Side-chain replacements in a nanobody against a LysM domain protein

The target was a LysM peptidoglycan-binding domain-containing protein from Desulfarculus, and the sequence used may represent only one domain of it.

Target sequence: MPTTYTVEKCDDLWSISAKPQIYNDPWLWCLLYNANKDKIKNPNKLKVGTVLTVPRGVSDADKADARKCSMKFPKYMPPKGAKRYCPPK

Its site combined helical residues, including W14, A18, R67 and M71, with loop residues, including K19, N24 to W27 and the stretch near the C-terminus. The binder was a 120-residue nanobody.

Starting sequence: QVKLQQSGGGLVQPGGSLRLSCAASESISGFNATGWYRQAPGNQRELVATITSGGITVYADSVKGRFTISRDNAKNTVYLQMNNLEPGDTAVYYCNLYRIGRDNRGYNYWGQGTQVTVSS

Co-folded model of the target and the binder:
């Protein structure tokens, strides 16, 4: 399982967390946010090419805490109404 | 285009139960998350419950212990069992399917909405 992820066009933390090779669970996106705060000033605006650390070996208790964290941003769950940069192809 | 047909809902007394259904026009196993949201007049649409492709469930604190989300992949249907309903549960309930397309875009598909009214 990869320990890093390079942000691609149309990504946000929700979609990255949902990818099978990452967490297969969009509600764990706070794990990515908390591990990469130095690279992410606005979780709704990711710069393409940013290399994110992907925490592995996370306990069930820490996953539960991450999901609570992710729910504190209700306007972003799921990514409805959230502003995303995703230019036309 | 994925189409969602919601059913269930209606008027119920406090303490009662309802089961909401959301039938999809294609396999739900291909979606990263499926779930239920609700919106009462004057409020923003809020999360009620979701279930991930891996089977992990997430509930809003206000419904935890009273509502149960489930899915039947053979019928391409997501369910919300709502027990011990309270007047505060009155809202229009929307099902949602979310997936990342091959173009790396996130796609949300919404049902038409189902009114749930809890009133004595």
């Amino acid at each position: 399982m990869p320990t890093t992820y390079t942000v691609e066009k149309c990504d946000d933390l929700w979609s990255i967390s949902a990818k099978p090779q990452i967490y297969n669970d969009p509600w764990l996106w706070c794990l990515l946010y908390n591990a990469n705060k130095d690279k992410i000033k606005n979780p709704n605006k990711l710069k393409v090419g940013t290399v994110l650390t992907v925490p592995r070996g996370v306990s069930d208790a820490d996953k539960a805490d991450a999901r609570k964290c992710s729910m504190k941003f209700p306007k972003y769950m799921p990514p409805k109404g959230a502003k995303r940069y995703c230019p036309p192809k | 285009q994925v189409k969602l047909q919601q059913s269930g809902g209606g008027l119920v007394q406090p303490g009662g139960s309802l089961r909401l259904s959301c039938a999809a026009s294609e396999s739900i196993s291909g979606f990263n998350a499926t779930g239920w949201y609700r919106q009462a007049p004057g409020n923003q649409r809020e999360l009620v419950a979701t279930i991930t492709s891996g089977g992990i469930t997430v509930y809003a604190d206000s419904v935890k212990g009273r509502f149960t989300i489930s899915r039947d992949n053979a019928k391409n249907t997501v369910y919300l069992q709502m027990n011990n309903l309270e007047p505060g549960d009155t809202a229009v309930y929307y099902c949602n399917l979310y997936r990342i397309g091959r173009d790396n875009r996130g796609y949300n598909y919404w049902g038409q909405g189902t009114q749930v009214t809890v009133s004595s």

Residues are numbered sequentially along each chain, without an antibody numbering scheme. All structures and outcomes here were computational predictions, and none was tested by experiment. Each variant was built from the running best and compared with it.

1. Given N96I and G106D in CDR3, the model expected weaker binding. Binder N96 had made no steady target contact, and G106 had only grazed target R84. The variant could not be placed reliably on the target. Aspartate might have suited a nearby arginine, but it also restricts a backbone that glycine leaves flexible. Neither replacement was kept.

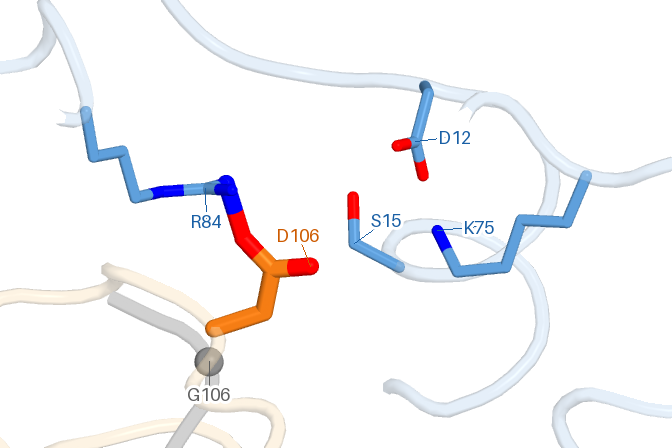
G106D near target D12, S15, K75 and R84, with the old side chain in gray, the new one in orange and target residues in blue. These views use one predicted model apiece and draw its polar contacts as dashes; a bond that most other predictions lack is treated as absent in the text.

2. The variant with V58I in CDR2 and N108D in CDR3 had enhanced predicted binding and became the running best. Binder V58 had rested against target W27 and M71, whereas the larger isoleucine met W27 and R67. Position 108 remained at the margin, although its new negative charge lay near target R84. Better nonpolar filling or electrostatic attraction could have contributed, and the two were not separated.

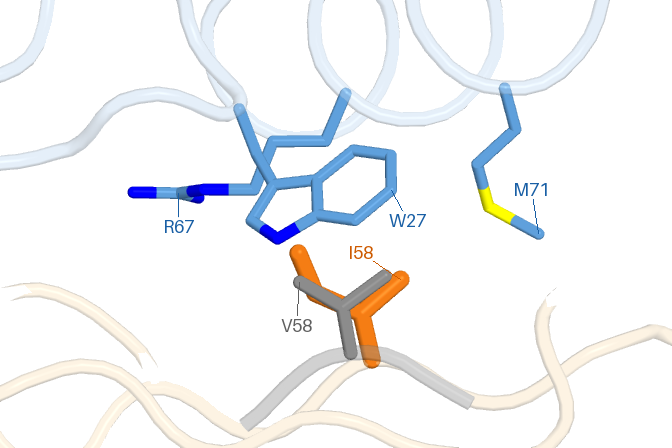
V58I beside target W27, R67 and M71.

3. Grafting A33Y, T50F and Y107E onto the running best loosened its predicted grip, and the variant was dropped. Binder A33 in CDR1 had touched target P26, T50 in CDR2 had touched W27, and Y107 in CDR3 had no lasting contact. No dependable pose emerged. Aromatic rings may have crowded a surface that small side chains already reached.

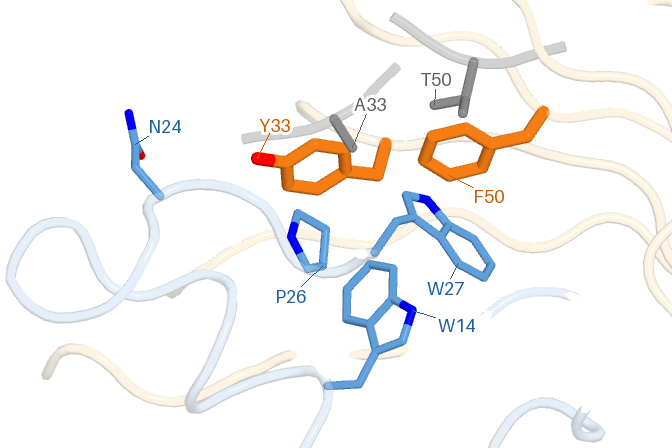
A33Y and T50F with target W14, N24, P26 and W27.

4. With N32Y and S53A, the model expected diminished binding, so the running best stood. Binder N32 in CDR1 had hydrogen-bonded to target N24 and the backbone of A18. Tyrosine lay against target A18 and P20 but made neither bond, which may have been the cost. Position 53 in CDR2 only brushed target N24 as either serine or alanine.

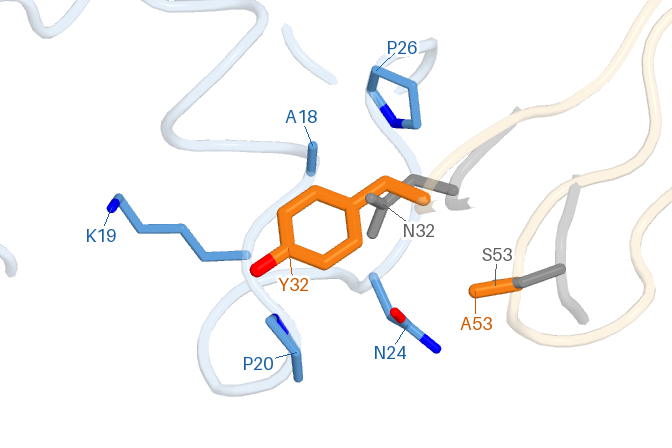
N32Y and S53A near target A18, P20 and N24.

5. The variant with I56F, R105F and Y107L had reduced predicted binding and was set aside. Binder position 56 in CDR2 still met target R67, position 105 in CDR3 still met C10, and position 107 still lacked a steady partner. The new hydrophobic side chains thus found nothing new to touch, and the contacts did not explain the decline.

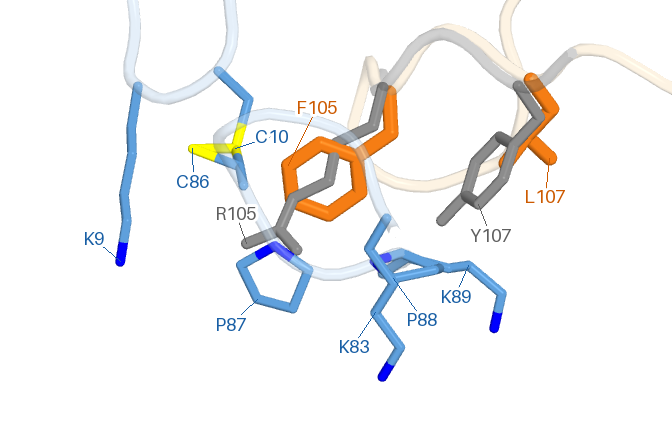
R105F and Y107L near target C10, C86, P87 and K89.

6. Introducing I100Y into CDR3 tightened the predicted grip and gave a new running best. Isoleucine had covered target S15 and A18, and tyrosine extended this to K19, whose long methylene chain can support a ring. Nearby, binder N104 exchanged a backbone hydrogen bond to target K19 for side-chain bonds to E8 and K19, and met C10. The gain from this single replacement may therefore have come partly through the surrounding loop.

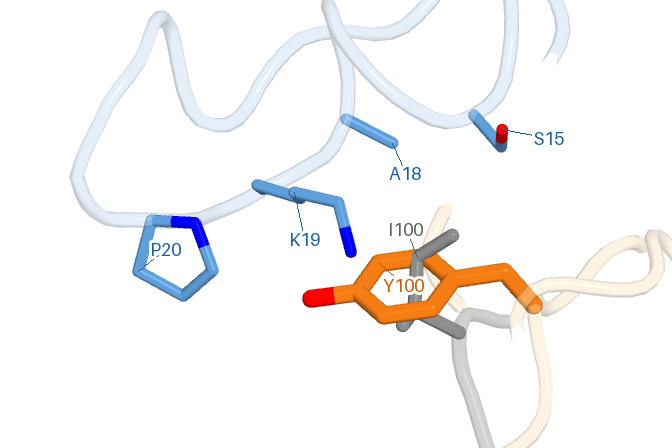
I100Y with target S15, A18, K19 and P20.

7. Given G54L, Y98I and G106A, the model expected much weaker binding, and all were discarded. Binder Y98 in CDR3 had lain against target W14, P26 and K75. G106 had made a backbone hydrogen bond to target R84, and G54 in CDR2 had skirted N24. The complex could no longer be modelled with confidence. Losing the broad ring was a plausible cause, as was replacing the flexible glycines.

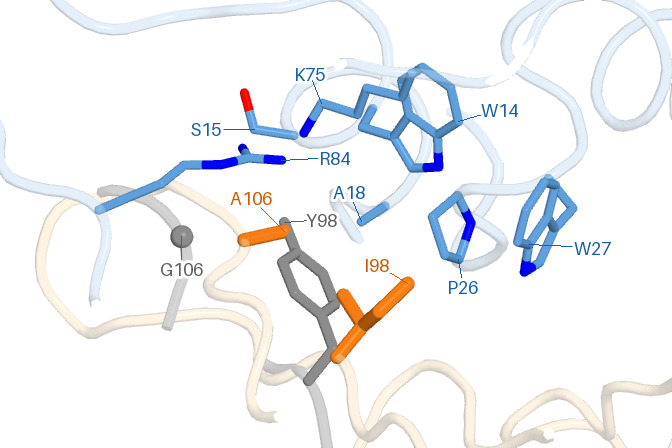
Y98I and G106A near target W14, P26, K75 and R84.

8. The variant with N32F and Y98R had sharply diminished predicted binding and was not retained. Binder N32 had touched target A18, and no reliable pose showed what phenylalanine did there. Arginine at binder position 98 would have brought positive charge toward target K75 while removing the ring from W14 and P26, a seemingly poor exchange.

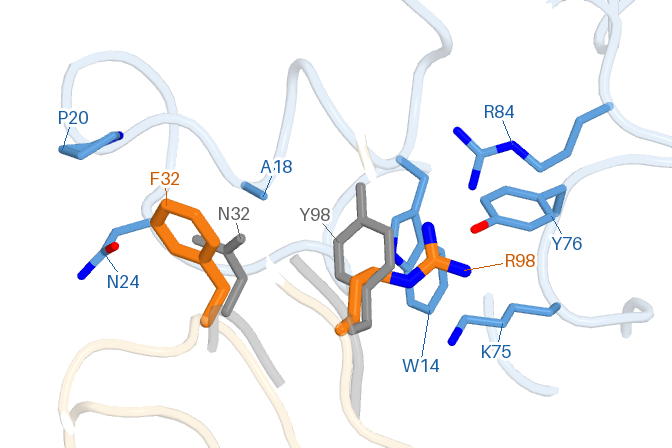
Y98R and N32F, laid onto the earlier design's pose, near target W14, A18, N24 and K75.

9. Grafting N32D and Y100G onto the running best greatly loosened its predicted grip, so neither was kept. The variant's position on the target was uncertain. Glycine removed the side chain that had covered target S15, A18 and K19, while aspartate put a charge where binder N32 had met A18. Either could have harmed the fit against this helix.

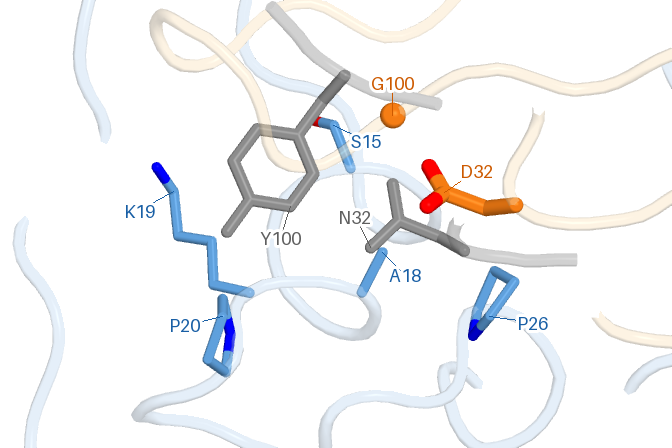
Y100G and N32D near target S15, A18, K19 and P20.

10. With Y98I, Y100R and R105W, the model expected far poorer binding, and the running best remained. Besides both tyrosines, this variant removed binder R105, which had met target C10, C86 and K89 and hydrogen-bonded to the backbone of P87. Any relief of like-charge repulsion with target K89 was apparently outweighed. No trustworthy pose was found, and the loss could not be assigned to one replacement.

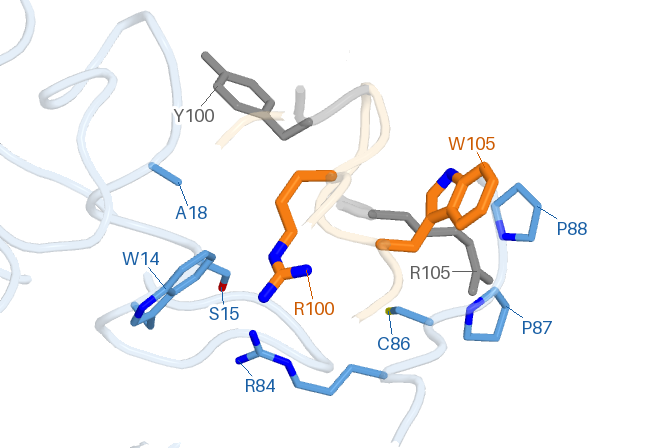
R105W and Y100R near target S15, A18, C86 and P87.

11. The variant with Y98F alone had greatly diminished predicted binding and was rejected. Phenylalanine retained the ring that had met target W14, P26 and K75 and lacked only the hydroxyl, yet it yielded no convincing complex. The predictions thus required more than an aromatic ring here. The hydroxyl had shown no hydrogen bond to the target, so the contacts left its role unexplained.

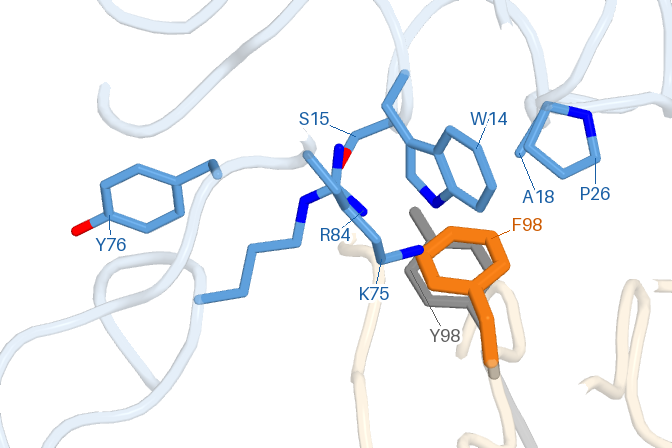
Y98F with target W14, P26, K75 and Y76.

12. Introducing S53G, Y98L and N104E greatly weakened the predicted grip, and none was carried forward. Binder S53 had hydrogen-bonded to target N24, and N104 to E8 and K19. The variant had no well-defined pose. Glycine lacked the hydroxyl for the bond to target N24, and glutamate might have repelled E8, but variant 11 suggested that losing binder Y98 could have been enough.

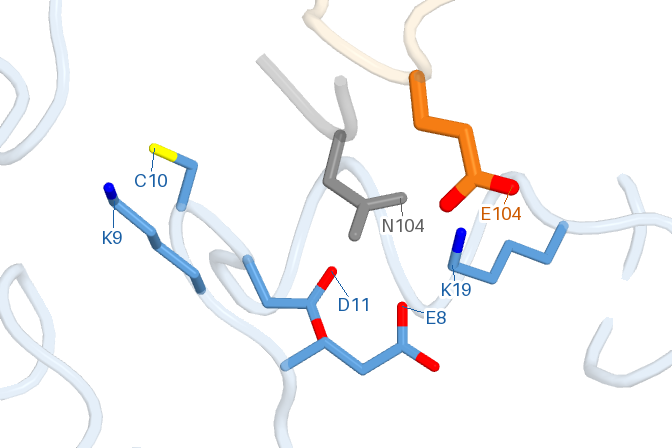
N104E, laid onto the earlier design's pose, near target E8, C10, D11 and K19.

13. Given N32Q, I56T and Y100V, the model expected improved binding, and this variant became the running best. The longer amide of binder Q32 kept contact with target A18 and reached N24 with a hydrogen bond. T56 settled against target R67, which isoleucine had only grazed, and V100 retained A18 and K19 without S15. Binder A33, T52 and Y98 gained contact with target P26, D25 and A18, respectively, while N104 lost its side-chain hydrogen bonds. The smaller side chains may have allowed closer seating, but no replacement could be credited individually.

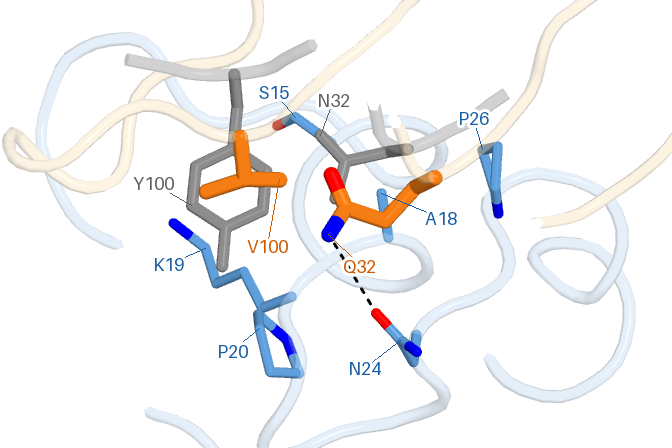
Y100V and N32Q with target A18, K19, P20 and N24.

14. The variant with I58F and Y107Q had lower predicted binding and was dropped. Phenylalanine met target W27, R67 and M71, just as isoleucine had, and binder position 107 still made no steady contact. Binder R105 even gained contact with target C86. The ring may have fitted less comfortably, but the contacts offered no clear explanation.

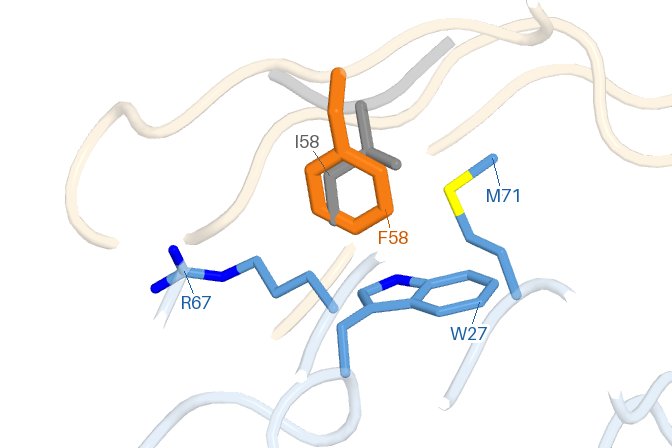
I58F beside target W27, R67 and M71.

15. Grafting I58F, Y98N and R105H onto the running best severely loosened its predicted grip, and the variant was discarded. Binder F58 traded target W27 for K68, while N98 kept P26 but lost W14 and A18. H105 gave up the hydrogen bond to the backbone of target P87 and only skimmed E8, K9 and K19. Binder S53 and T56 also lost their partners as contacts appeared elsewhere, suggesting that the whole nanobody had shifted.

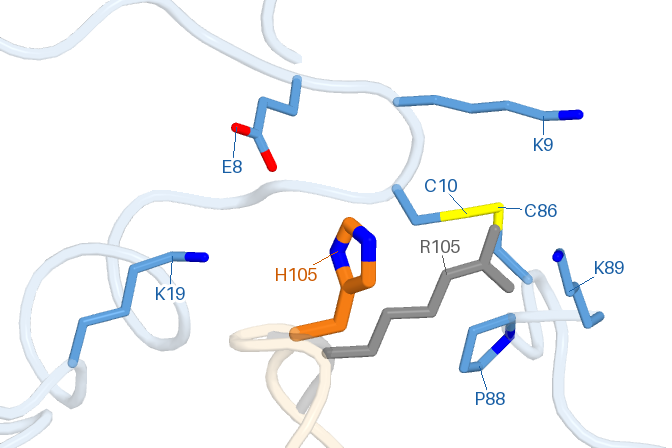
R105H near target E8, K9, K19 and K89.

16. With N96P, the model expected weaker binding, so asparagine was retained. Neither residue contacted the target steadily, but binder Y98 lost its contact with target P26. Proline constrains the backbone and lacks an amide hydrogen, so it may have disturbed the base of CDR3 and moved the tyrosine.

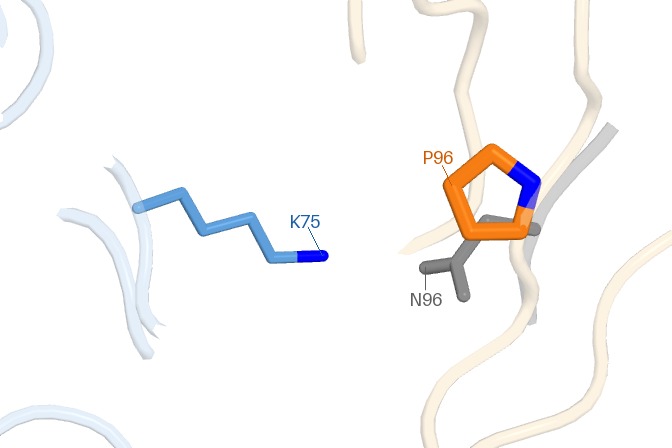
N96P with target K75.

17. The variant with A33V and T34M in CDR1 had roughly preserved predicted binding and did not displace the running best. Valine added target W14 to the existing P26 contact, while position 34 found no steady partner. Binder N104 gained hydrogen bonds to target Y5, E8 and Q21, but Q32 lost close contact with A18 and N24, and T50 with W27. Gains and losses appeared to cancel.

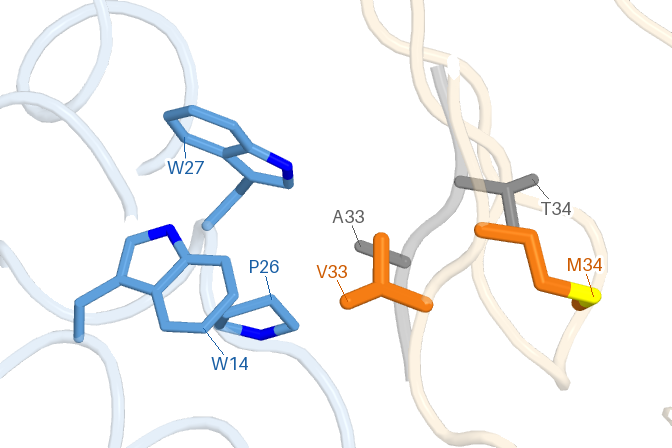
A33V and T34M near target W14, P26 and W27.

18. Introducing A33V, T52D and I58A greatly weakened the predicted grip, and the running best stood. No credible pose remained. Binder T52 in CDR2 had rested against target D25, so aspartate would have brought like charges together. Alanine removed most of the side chain that had spanned target W27, R67 and M71. Since A33V had been tolerated in variant 17, the other two were the likelier causes.

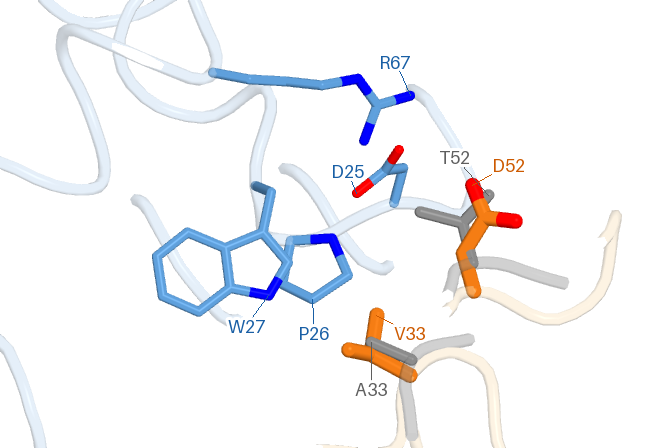
A33V and T52D near target D25, P26, W27 and R67.

19. Given I58Q and D108Q, the model expected diminished binding, and neither was kept. Binder Q58 still met target R67 and M71 but lost W27, consistent with a polar amide suiting this patch less well than isoleucine. Q108 gave up the negative charge near target R84 and made only glancing contacts, with K75, M77 and nearby residues.

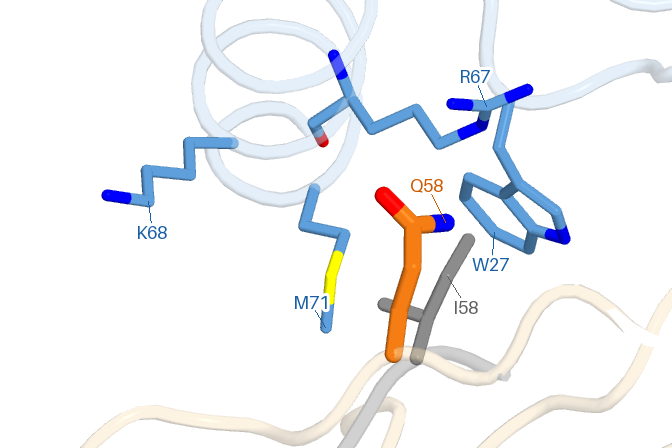
I58Q beside target W27, R67, K68 and M71.

The best design overall was variant 13, which differed from the start by N32Q, I56T, V58I, I100V and N108D. Its predicted binding was far better than that of the starting design, although its interface was modelled with only moderate confidence.

Final sequence: QVKLQQSGGGLVQPGGSLRLSCAASESISGFQATGWYRQAPGNQRELVATITSGGTTIYADSVKGRFTISRDNAKNTVYLQMNNLEPGDTAVYYCNLYRVGRDNRGYDYWGQGTQVTVSS

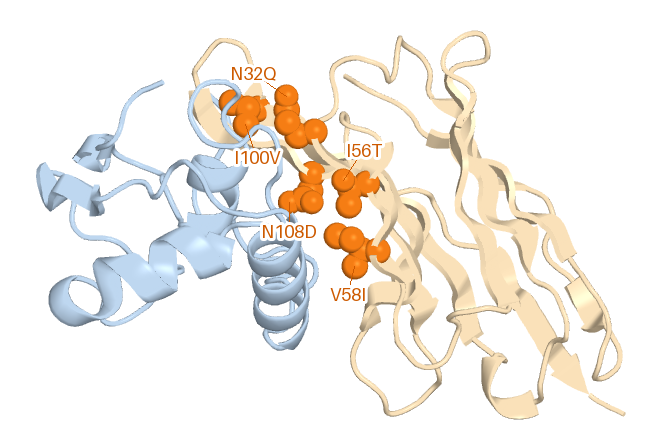
The whole final complex, with the target in pale blue, the binder in pale orange and the side chains that differ from the start as orange spheres.

The predictions favored, most clearly, tyrosine at binder position 98 against target W14, A18 and P26. Every variant that replaced it fared far worse, even with phenylalanine. They also favored covering target W27 and M71 with framework L47 and a medium-sized aliphatic residue, isoleucine, at position 58, with T50 beside W27 and T56 beside R67. Position 100 suited an uncharged side chain able to lie against target A18 and K19, whether tyrosine or valine.

Around these contacts, the favored design had an amide at position 32 and serine at 53 to hydrogen-bond with target N24, a small residue at 33 against P26, and neutral T52 beside D25. Binder N104 made a backbone hydrogen bond to target K19, and R105 bonded to the backbone of P87. These preferences were less certain because the replacements came in groups.

Beyond changing Y98, the predictions argued against proline at binder position 96. More tentatively, they disfavored aromatic rings at 32, 33, 50, 56, 58 and 105, glycine or arginine at 100, alanine or glutamine at 58, and negative charge facing target D25.